# A nanobody against a DUF982 domain-containing protein

The target was a DUF982 domain-containing protein from Phyllobacteriaceae.

Target sequence: MPLKPRQPATAPERIVAVAVRFKGLTVTLPAPARHGDVLHPLHDFTGCVLGGEDQGFLTSTGRFVDRKHAVDIARAAGQIETPRWPPDLYSEDLW

Starting nanobody, numbered sequentially: EVQLVESGGGVVQPGGSLRLSCVASRITYGIDAMAWYRQTPGNQRDWLATINSSGNTFYADSVKGRFTVSRDNAKNTVYLQMNSLRPEDTALYYCRDIGGGYWGQGTLVTVSS

Here is the predicted structure of the unmutated complex.
Amino acid sequence: MPLKPRQPATAPERIVAVAVRFKGLTVTLPAPARHGDVLHPLHDFTGCVLGGEDQGFLTSTGRFVDRKHAVDIARAAGQIETPRWPPDLYSEDLW
Amino acid sequence: EVQLVESGGGVVQPGGSLRLSCVASRITYGIDAMAWYRQTPGNQRDWLATINSSGNTFYADSVKGRFTVSRDNAKNTVYLQMNSLRPEDTALYYCRDIGGGYWGQGTLVTVSS
């Protein structure tokens, strides 16, 4: 696990967009886009099928988090109380 | 390319039962969260049930106790067991891969005497 620098006190991190992780890249579209809006063209262009931990969200600090970790961030930021389909966050929970 | 193919729709009498199947072809990452929806003409698709990757199930109030969603990961298949069917359950039924955003083409269920 890489060492993470100490972060200064700032506004709470929040979920801002859908994202997928592809070959070390974070591919994202702004709200109100959903994962299909990223996954379909990416599949059409590359042939790759991305699921599981490669589907997630972009946070306000610019990092990618998968659907499971995204629940904690969204809850802590007050964006949701409980996801519709635990333990994962879906864009339908947010917009 | 991912495809979702629903089957098992048909005509059934009120009080009857029907089992729908949804086969996900060409998915190599396994089934993520899968959901069932239904649609009547002129209306939005209504969510009915979801089964997540962990096997937890969730139901709309309108079908709780009557419908059961299940999965067979070895076959990349999700099922909807529909019991105690009513005329208002008549609709086109769709499965959806929630994670990937894919929809099937639908299977028609008609509940009629």
């Amino acid at each position: 696990m890489p060492l993470k620098p100490r972060q200064p006190a700032t506004a709470p991190e929040r979920i801002v967009a859908v994202a997928v992780r592809f070959k070390g890249l974070t591919v994202t579209l702004p709200a109100p886009a959903r994962h299909g809006d990223v996954l379909h063209p990416l599949h059409d262009f590359t042939g790759c099928v991305l699921g599981g931990e490669d589907q997630g969200f972009l946070t306000s600090t610019g990092r990618f988090v998968d659907r499971k970790h995204a629940v904690d961030i969204a809850r802590a930021a007050g964006q949701i109380e409980t996801p519709r389909w635990p333990p994962d966050l879906y864009s339908e929970d947010l917009w | 390319e991912v495809q979702l193919v629903e089957s098992g729709g048909g005509v059934v009498q009120p009080g009857g039962s029907l089992r729908l199947s949804c086969v996900a072809s060409r998915i190599t990452y396994g089934i993520d969260a899968m959901a069932w929806y239904r649609q009547t003409p002129g209306n939005q698709r209504d969510w009915l049930a979801t089964i997540n990757s962990s096997g937890n199930t969730f139901y709309a109030d309108s079908v709780k106790g009557r419908f059961t969603v299940s999965r067979d990961n070895a076959k990349n298949t999700v099922y909807l067991q529909m019991n105690s069917l009513r005329p208002e359950d008549t609709a086109l039924y769709y499965c959806r891969d929630i994670g990937g955003g894919y929809w099937g083409q639908g299977t028609l269920v008609t509940v009629s005497s």

Every structure and binding outcome described here was predicted by computation, not measured.

1. The first mutant carried tryptophan in place of Phe58 in CDR2 and, in CDR3, tyrosine for Ile98, histidine for Gly100 and serine for Tyr102. On the target, Phe58 had rested against Trp85 and Pro86, Ile98 against Trp85 and Tyr90, and Tyr102 against His40, which Gly100 also grazed. Predicted affinity decreased sharply, and the starting design remained the incumbent. No reliable binding mode emerged, so no single mutation could be blamed.

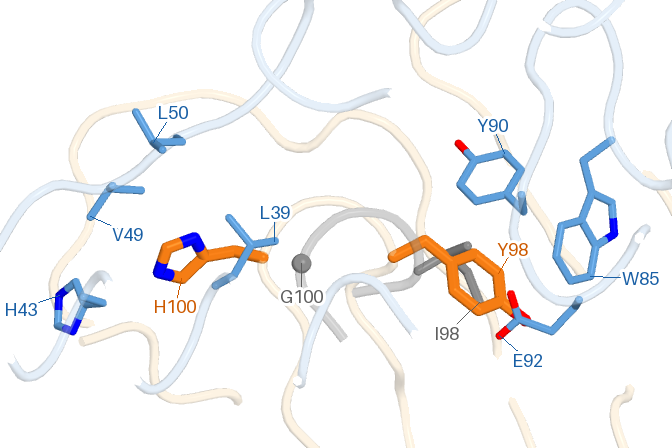
Tyr98 and His100 overlaid on the earlier pose near target His43, Trp85 and Tyr90, with old side chains gray, new ones orange and target residues blue. Throughout, dashed lines are the polar contacts of just the one model drawn; the discussion ignores those that don't recur across predictions.

2. Next came phenylalanine in place of Tyr29 in CDR1, with glutamine for Ser53, phenylalanine for Ser54 and glycine for Phe58. Tyr29 had lain against target Val49 and Gly51, while the serines brushed target Asp88 and Pro87. The mutant was expected to be a weaker binder. Its placement was uncertain, though glycine would have removed the ring that covered target Trp85 and Pro86.

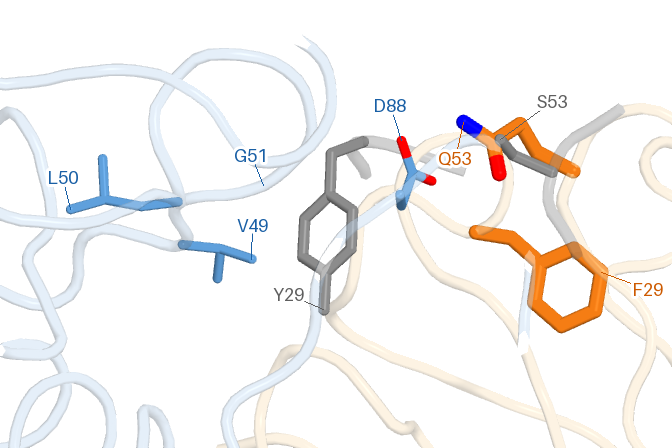
Phe29 and Gln53 overlaid on the earlier pose near target Val49, Gly51 and Asp88.

3. This mutant had tryptophan in place of Tyr29, histidine for Asn56, serine for Gly99 and leucine for Gly101. The backbone of Gly99 had hydrogen-bonded to target Arg67, while Asn56 and Gly101 lightly touched target Pro86 and His40, respectively. Predicted affinity decreased. The model offered no dependable contacts to explain why.

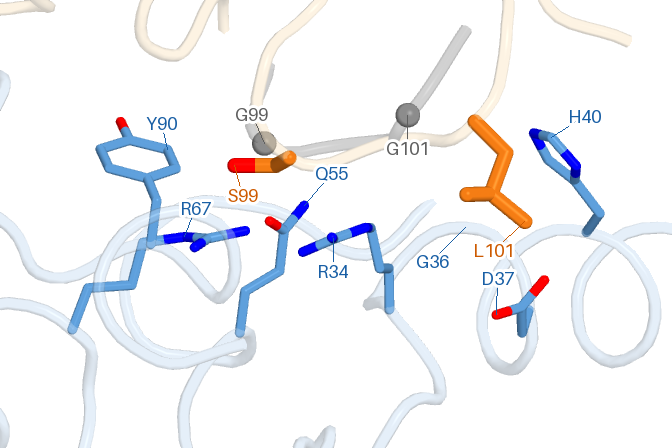
Ser99 and Leu101 overlaid on the earlier pose near target His40, Gln55 and Arg67.

4. Both mutations fell in CDR3: tryptophan in place of Gly99, beside target Arg67, and phenylalanine in place of Tyr102, against target His40. The result was expected to be a much weaker binder. It could not be positioned with confidence; the large indole at 99 may have crowded the loop, but the lost hydroxyl at 102 was not tested separately.

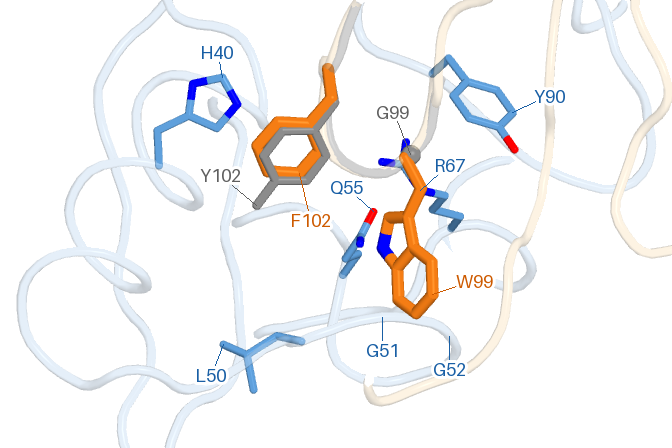
Trp99 and Phe102 overlaid on the earlier pose near target His40, Arg67 and Tyr90.

5. Threonine went in place of Ser54 and valine in place of Gly101, two residues that had only skimmed target Pro87 and His40, respectively. Predicted affinity decreased, and the complex became uncertain. Both newcomers branch close to the backbone, which could have restricted their loops.

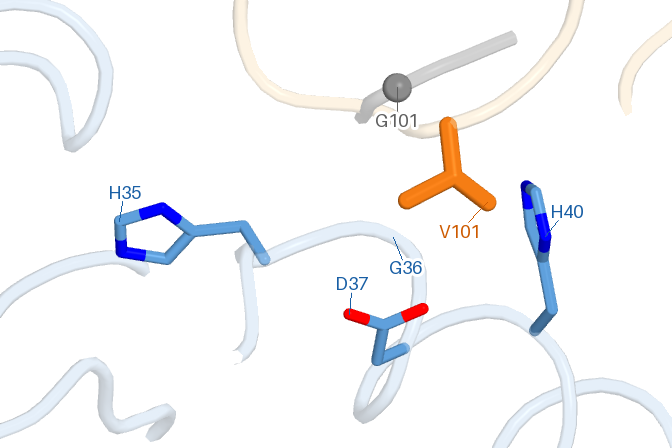
Val101 overlaid on the earlier pose near target Gly36, Asp37 and His40.

6. Threonine in place of Ser53 was combined with methionine for Phe58, arginine for Gly99 and serine for Gly101. The main contacts involved were those of Phe58 with target Trp85 and Pro86, and of Gly99 with target Arg67. A steep decrease in predicted affinity followed. No trustworthy arrangement was found, although repulsion between the new arginine and target Arg67 was one plausible cause.

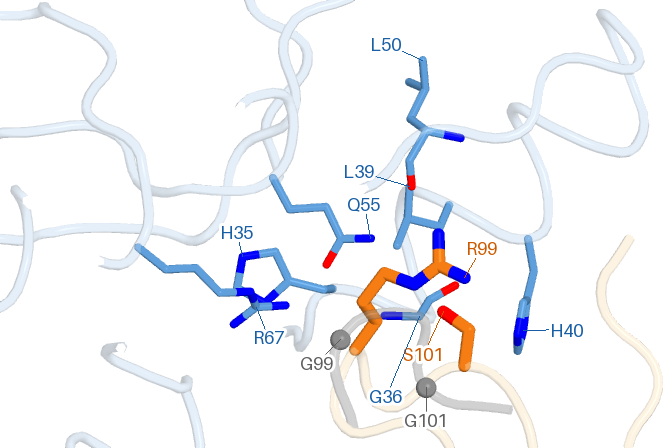
Arg99 and Ser101 overlaid on the earlier pose near target His35, His40 and Arg67.

7. Two aromatic residues were exchanged: histidine in place of Phe58, over target Trp85 and Pro86, and arginine in place of Tyr102, against target His40. This mutant was expected to be a weaker binder. Its contacts were unresolved, but both replacements were more polar and may have suited these ring surfaces less well.

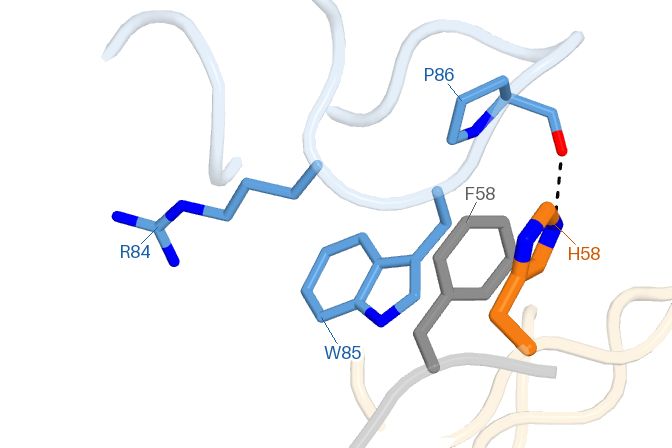
Histidine in place of Phe58, with target Arg84, Trp85 and Pro86.

8. This mutant carried tryptophan in place of Tyr29, arginine for Asp32, glutamate for Phe58 and leucine for Arg96. Asp32 had sat near the like-charged target Asp88, and Arg96 had formed a salt bridge with target Glu92. Predicted affinity decreased, leaving the starting design still the incumbent. Without a credible complex the cause stayed open, though any relief of repulsion came at the price of the salt bridge and the ring at 58.

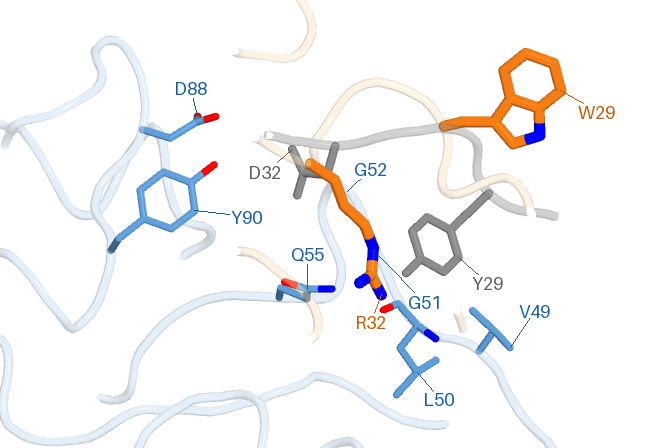
Trp29 and Arg32 overlaid on the earlier pose near target Val49, Gly51 and Asp88.

9. The sole mutation was tryptophan in place of Tyr102, whose ring had leaned on target His40. Predicted affinity increased greatly, and this mutant became the incumbent. Trp102 hydrogen-bonded to His40 and lay against both it and His43 on the same target helix. Binder Val2 also reached His43 and the Gly100 backbone bonded to His40, while binder Ala33 lost contact with target Tyr90. The broader indole, with its NH donor, probably suited the histidine pair and helped seat the neighboring loop.

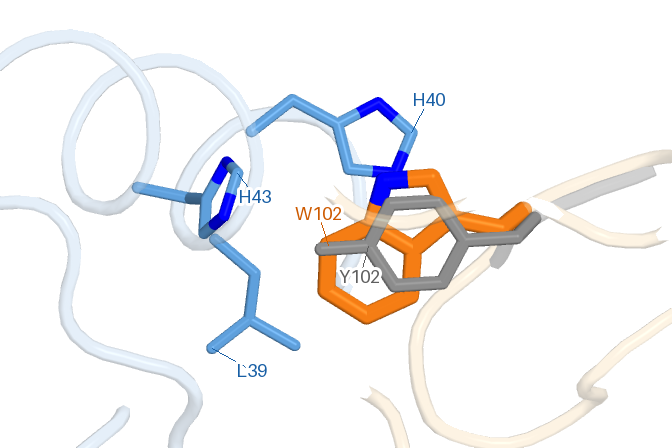
Tryptophan in place of Tyr102, with target Leu39, His40 and His43.

10. Methionine in place of Phe58, the ring spanning target Trp85 and Pro86, was now tested alone. The mutant was expected to be a weaker binder than the incumbent. Met58 kept the contact with Trp85 but lost Pro86, suggesting that a flexible chain covered the pair less well than a flat ring.

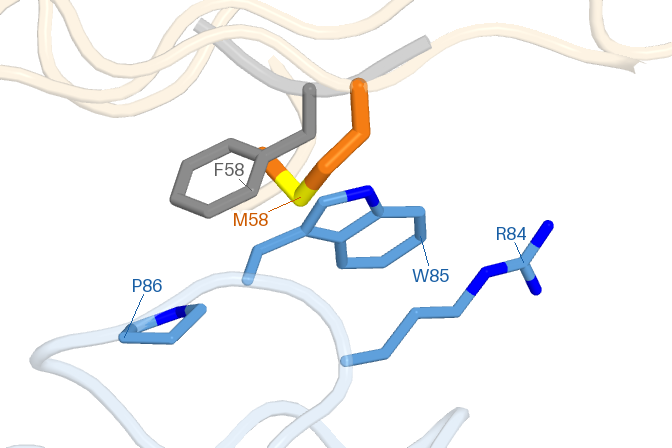
Methionine in place of Phe58, with target Arg84, Trp85 and Pro86.

11. Tyrosine in place of Asp32 came with tryptophan for Thr50, serine for Ile98 and aspartate for Trp102. Asp32 had grazed target Gln55, Thr50 had touched and hydrogen-bonded to target Trp85, Ile98 had met target Trp85 and Tyr90, and Trp102 had covered the histidine pair. Predicted affinity decreased dramatically. No convincing complex formed in the model, perhaps because two hydrophobic contacts were removed while a bulky group was added beside Trp85.

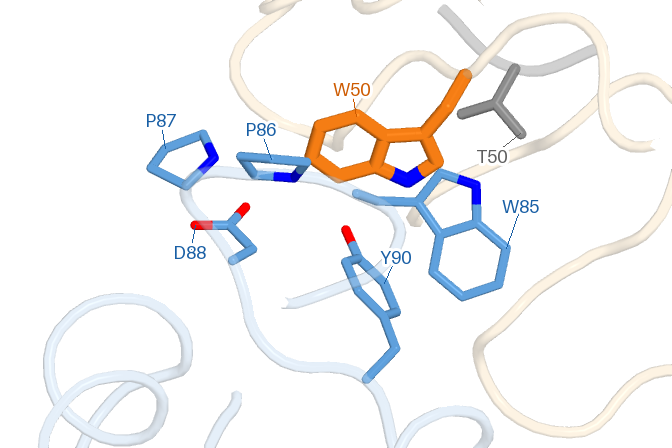
Tryptophan in place of Thr50, with target Trp85, Pro86 and Tyr90.

12. Threonine went in place of Arg26, a CDR1 residue in glancing contact with target Val49. Predicted affinity was essentially unchanged, and the mutation was not kept. Thr26 made no lasting contact, so this position appeared to contribute little.

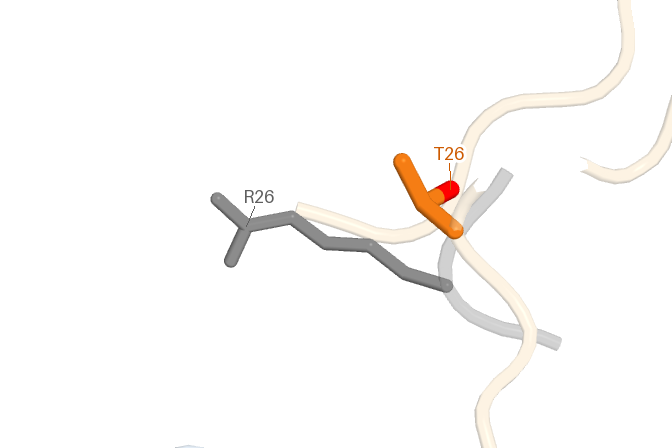
Threonine in place of Arg26, with no target residue near enough to draw.

13. Valine in place of Thr50 was paired with leucine in place of Ile98. Both old residues had touched target Trp85, Thr50 with a hydrogen bond, and Ile98 had also met target Tyr90. The mutant was expected to be a stronger binder and took over as the incumbent. Val50 gave up the hydrogen bond but stayed against Trp85, and Leu98 kept both aromatic partners. A more nonpolar, better-fitting surface around Trp85 was a likely reason, though the two mutations were never separated.

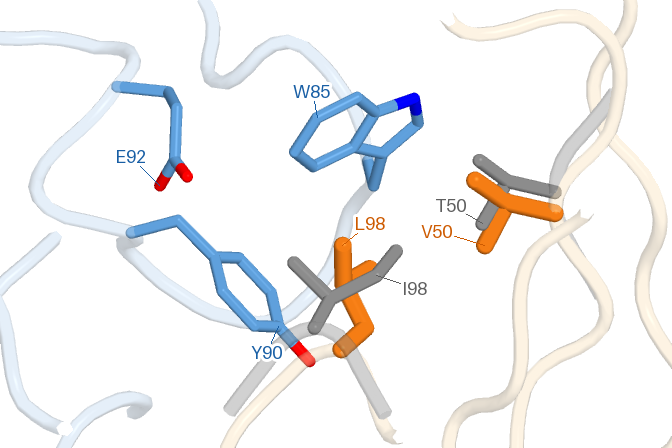
Val50 and Leu98 with target Trp85, Tyr90 and Glu92.

14. This mutant had leucine in place of Tyr29, phenylalanine for Leu98, serine for Gly101 and histidine for Trp102. Tyr29 by then had no regular partner, Leu98 lay against target Trp85 and Tyr90, Gly101 brushed target His40, and Trp102 touched target His40, His43 and Val49. There was a large decrease in predicted affinity. The nanobody bound in a different orientation, with Phe98 additionally reaching target Glu92 but residues 29, 101 and 102 making no persistent contact. Losing the hold on the histidines probably contributed.

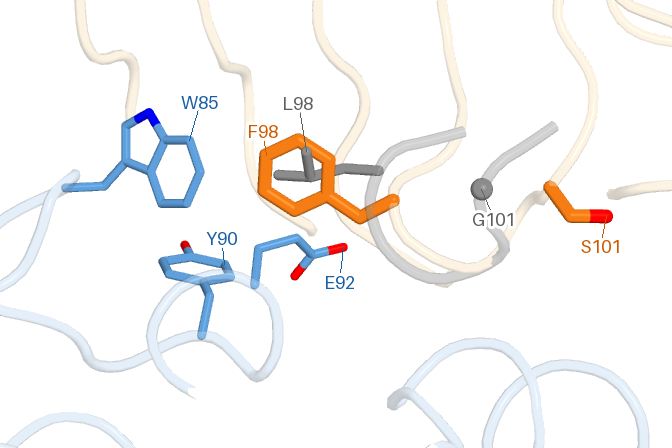
Phe98 and Ser101 with target Trp85, Tyr90 and Glu92, the earlier binder overlaid on the mutant's pose.

15. Phenylalanine in place of Tyr29, glutamine for Gly30 and threonine for Ile31 accompanied aspartate for Gly99. Of the three CDR1 residues, only Ile31 had consistently touched the target, at Gly52; the Gly99 backbone had bonded to target Arg67. Predicted affinity increased, and all four mutations passed into the new incumbent. Asp99 kept that backbone bond, added another to target Gln55, and both touched and hydrogen-bonded to target Tyr90, despite the like charge of target Asp88 nearby. Phe29 and Gln30 found no partner, Thr31 only skimmed target Gly51 and Gly52, and binder Thr28 settled against Gly51. The added polar contacts may have explained the gain, but so might a reshaped CDR1.

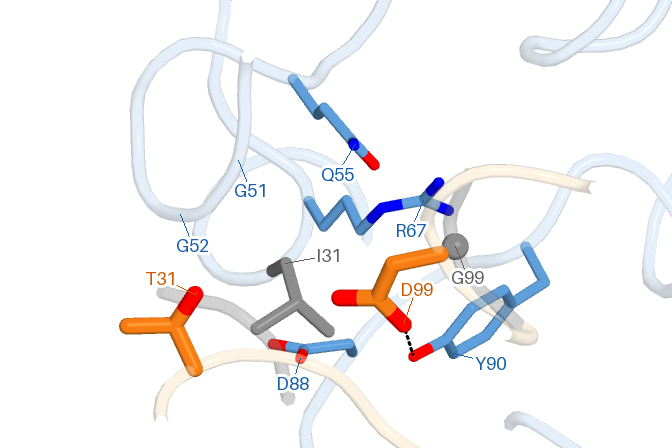
Asp99 and Thr31 with target Gly51, Gly52, Gln55, Arg67, Asp88 and Tyr90.

16. Isoleucine went in place of Gly101, which had lightly touched target His40. This mutant was expected to be a far weaker binder and was discarded. Ile101 met target Asp37, and Asp99 exchanged its backbone bonds to target Gln55 and Arg67 for a hydrogen bond to target His35 and a salt bridge with Arg67. Binder Val2 lost target His43. A side chain at 101 apparently displaced CDR3, and the new contacts did not compensate.

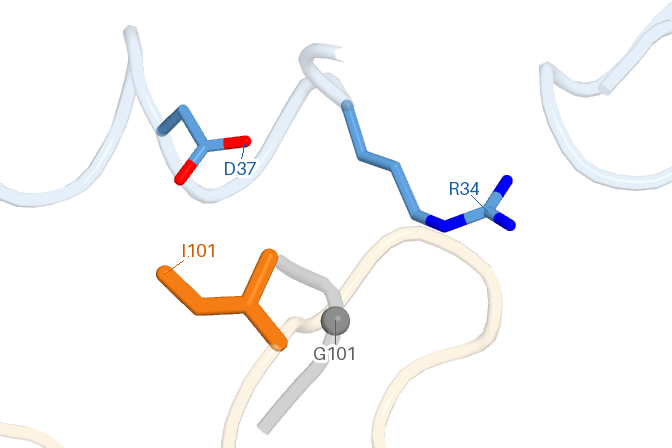
Ile101 with target Arg34 and Asp37, the earlier binder overlaid on the mutant's pose.

The best design was mutant 15, carrying Phe29, Gln30, Thr31, Val50, Leu98, Asp99 and Trp102. Its interface was confidently modelled, and it was expected to be a much stronger binder than the starting nanobody.

Final sequence: EVQLVESGGGVVQPGGSLRLSCVASRITFQTDAMAWYRQTPGNQRDWLAVINSSGNTFYADSVKGRFTVSRDNAKNTVYLQMNSLRPEDTALYYCRDLDGGWWGQGTLVTVSS

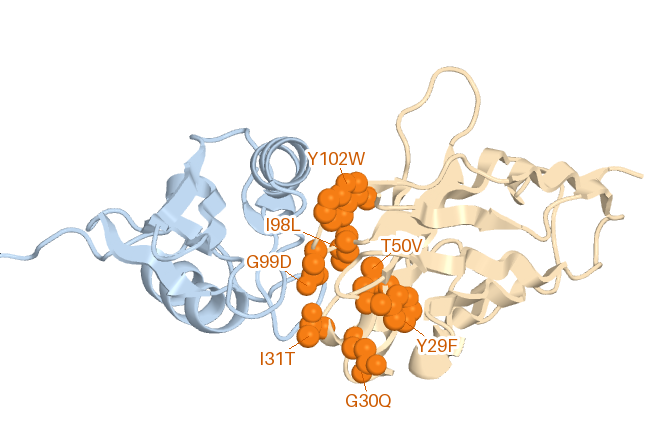
The final complex, with the target pale blue, the binder pale orange and side chains that differ from the start as orange spheres.

The predictions favored a binder that held two aromatic patches on the target. At helical His40 and His43, they favored tryptophan at binder position 102, supported by Val2 and the Gly100 backbone. Around the loop bearing Trp85, Pro86 and Tyr90, they favored binder Trp47 and Phe58 together with medium-sized aliphatic residues, Val50 and Leu98. Polar links completed the interface: binder Asn52 to the target Pro86 backbone, Arg96 to target Glu92, and Asp99 to target Gln55, Arg67 and Tyr90.

The clearest changes to avoid were isoleucine at 101 and methionine at 58, each of which lowered predicted affinity on its own. Every mutant that replaced Gly101 or Phe58 fared worse, as did those with an aromatic residue at 50 or 98, tryptophan or arginine at 99, or a smaller residue than tyrosine at 102, although most of that evidence came from combined mutations.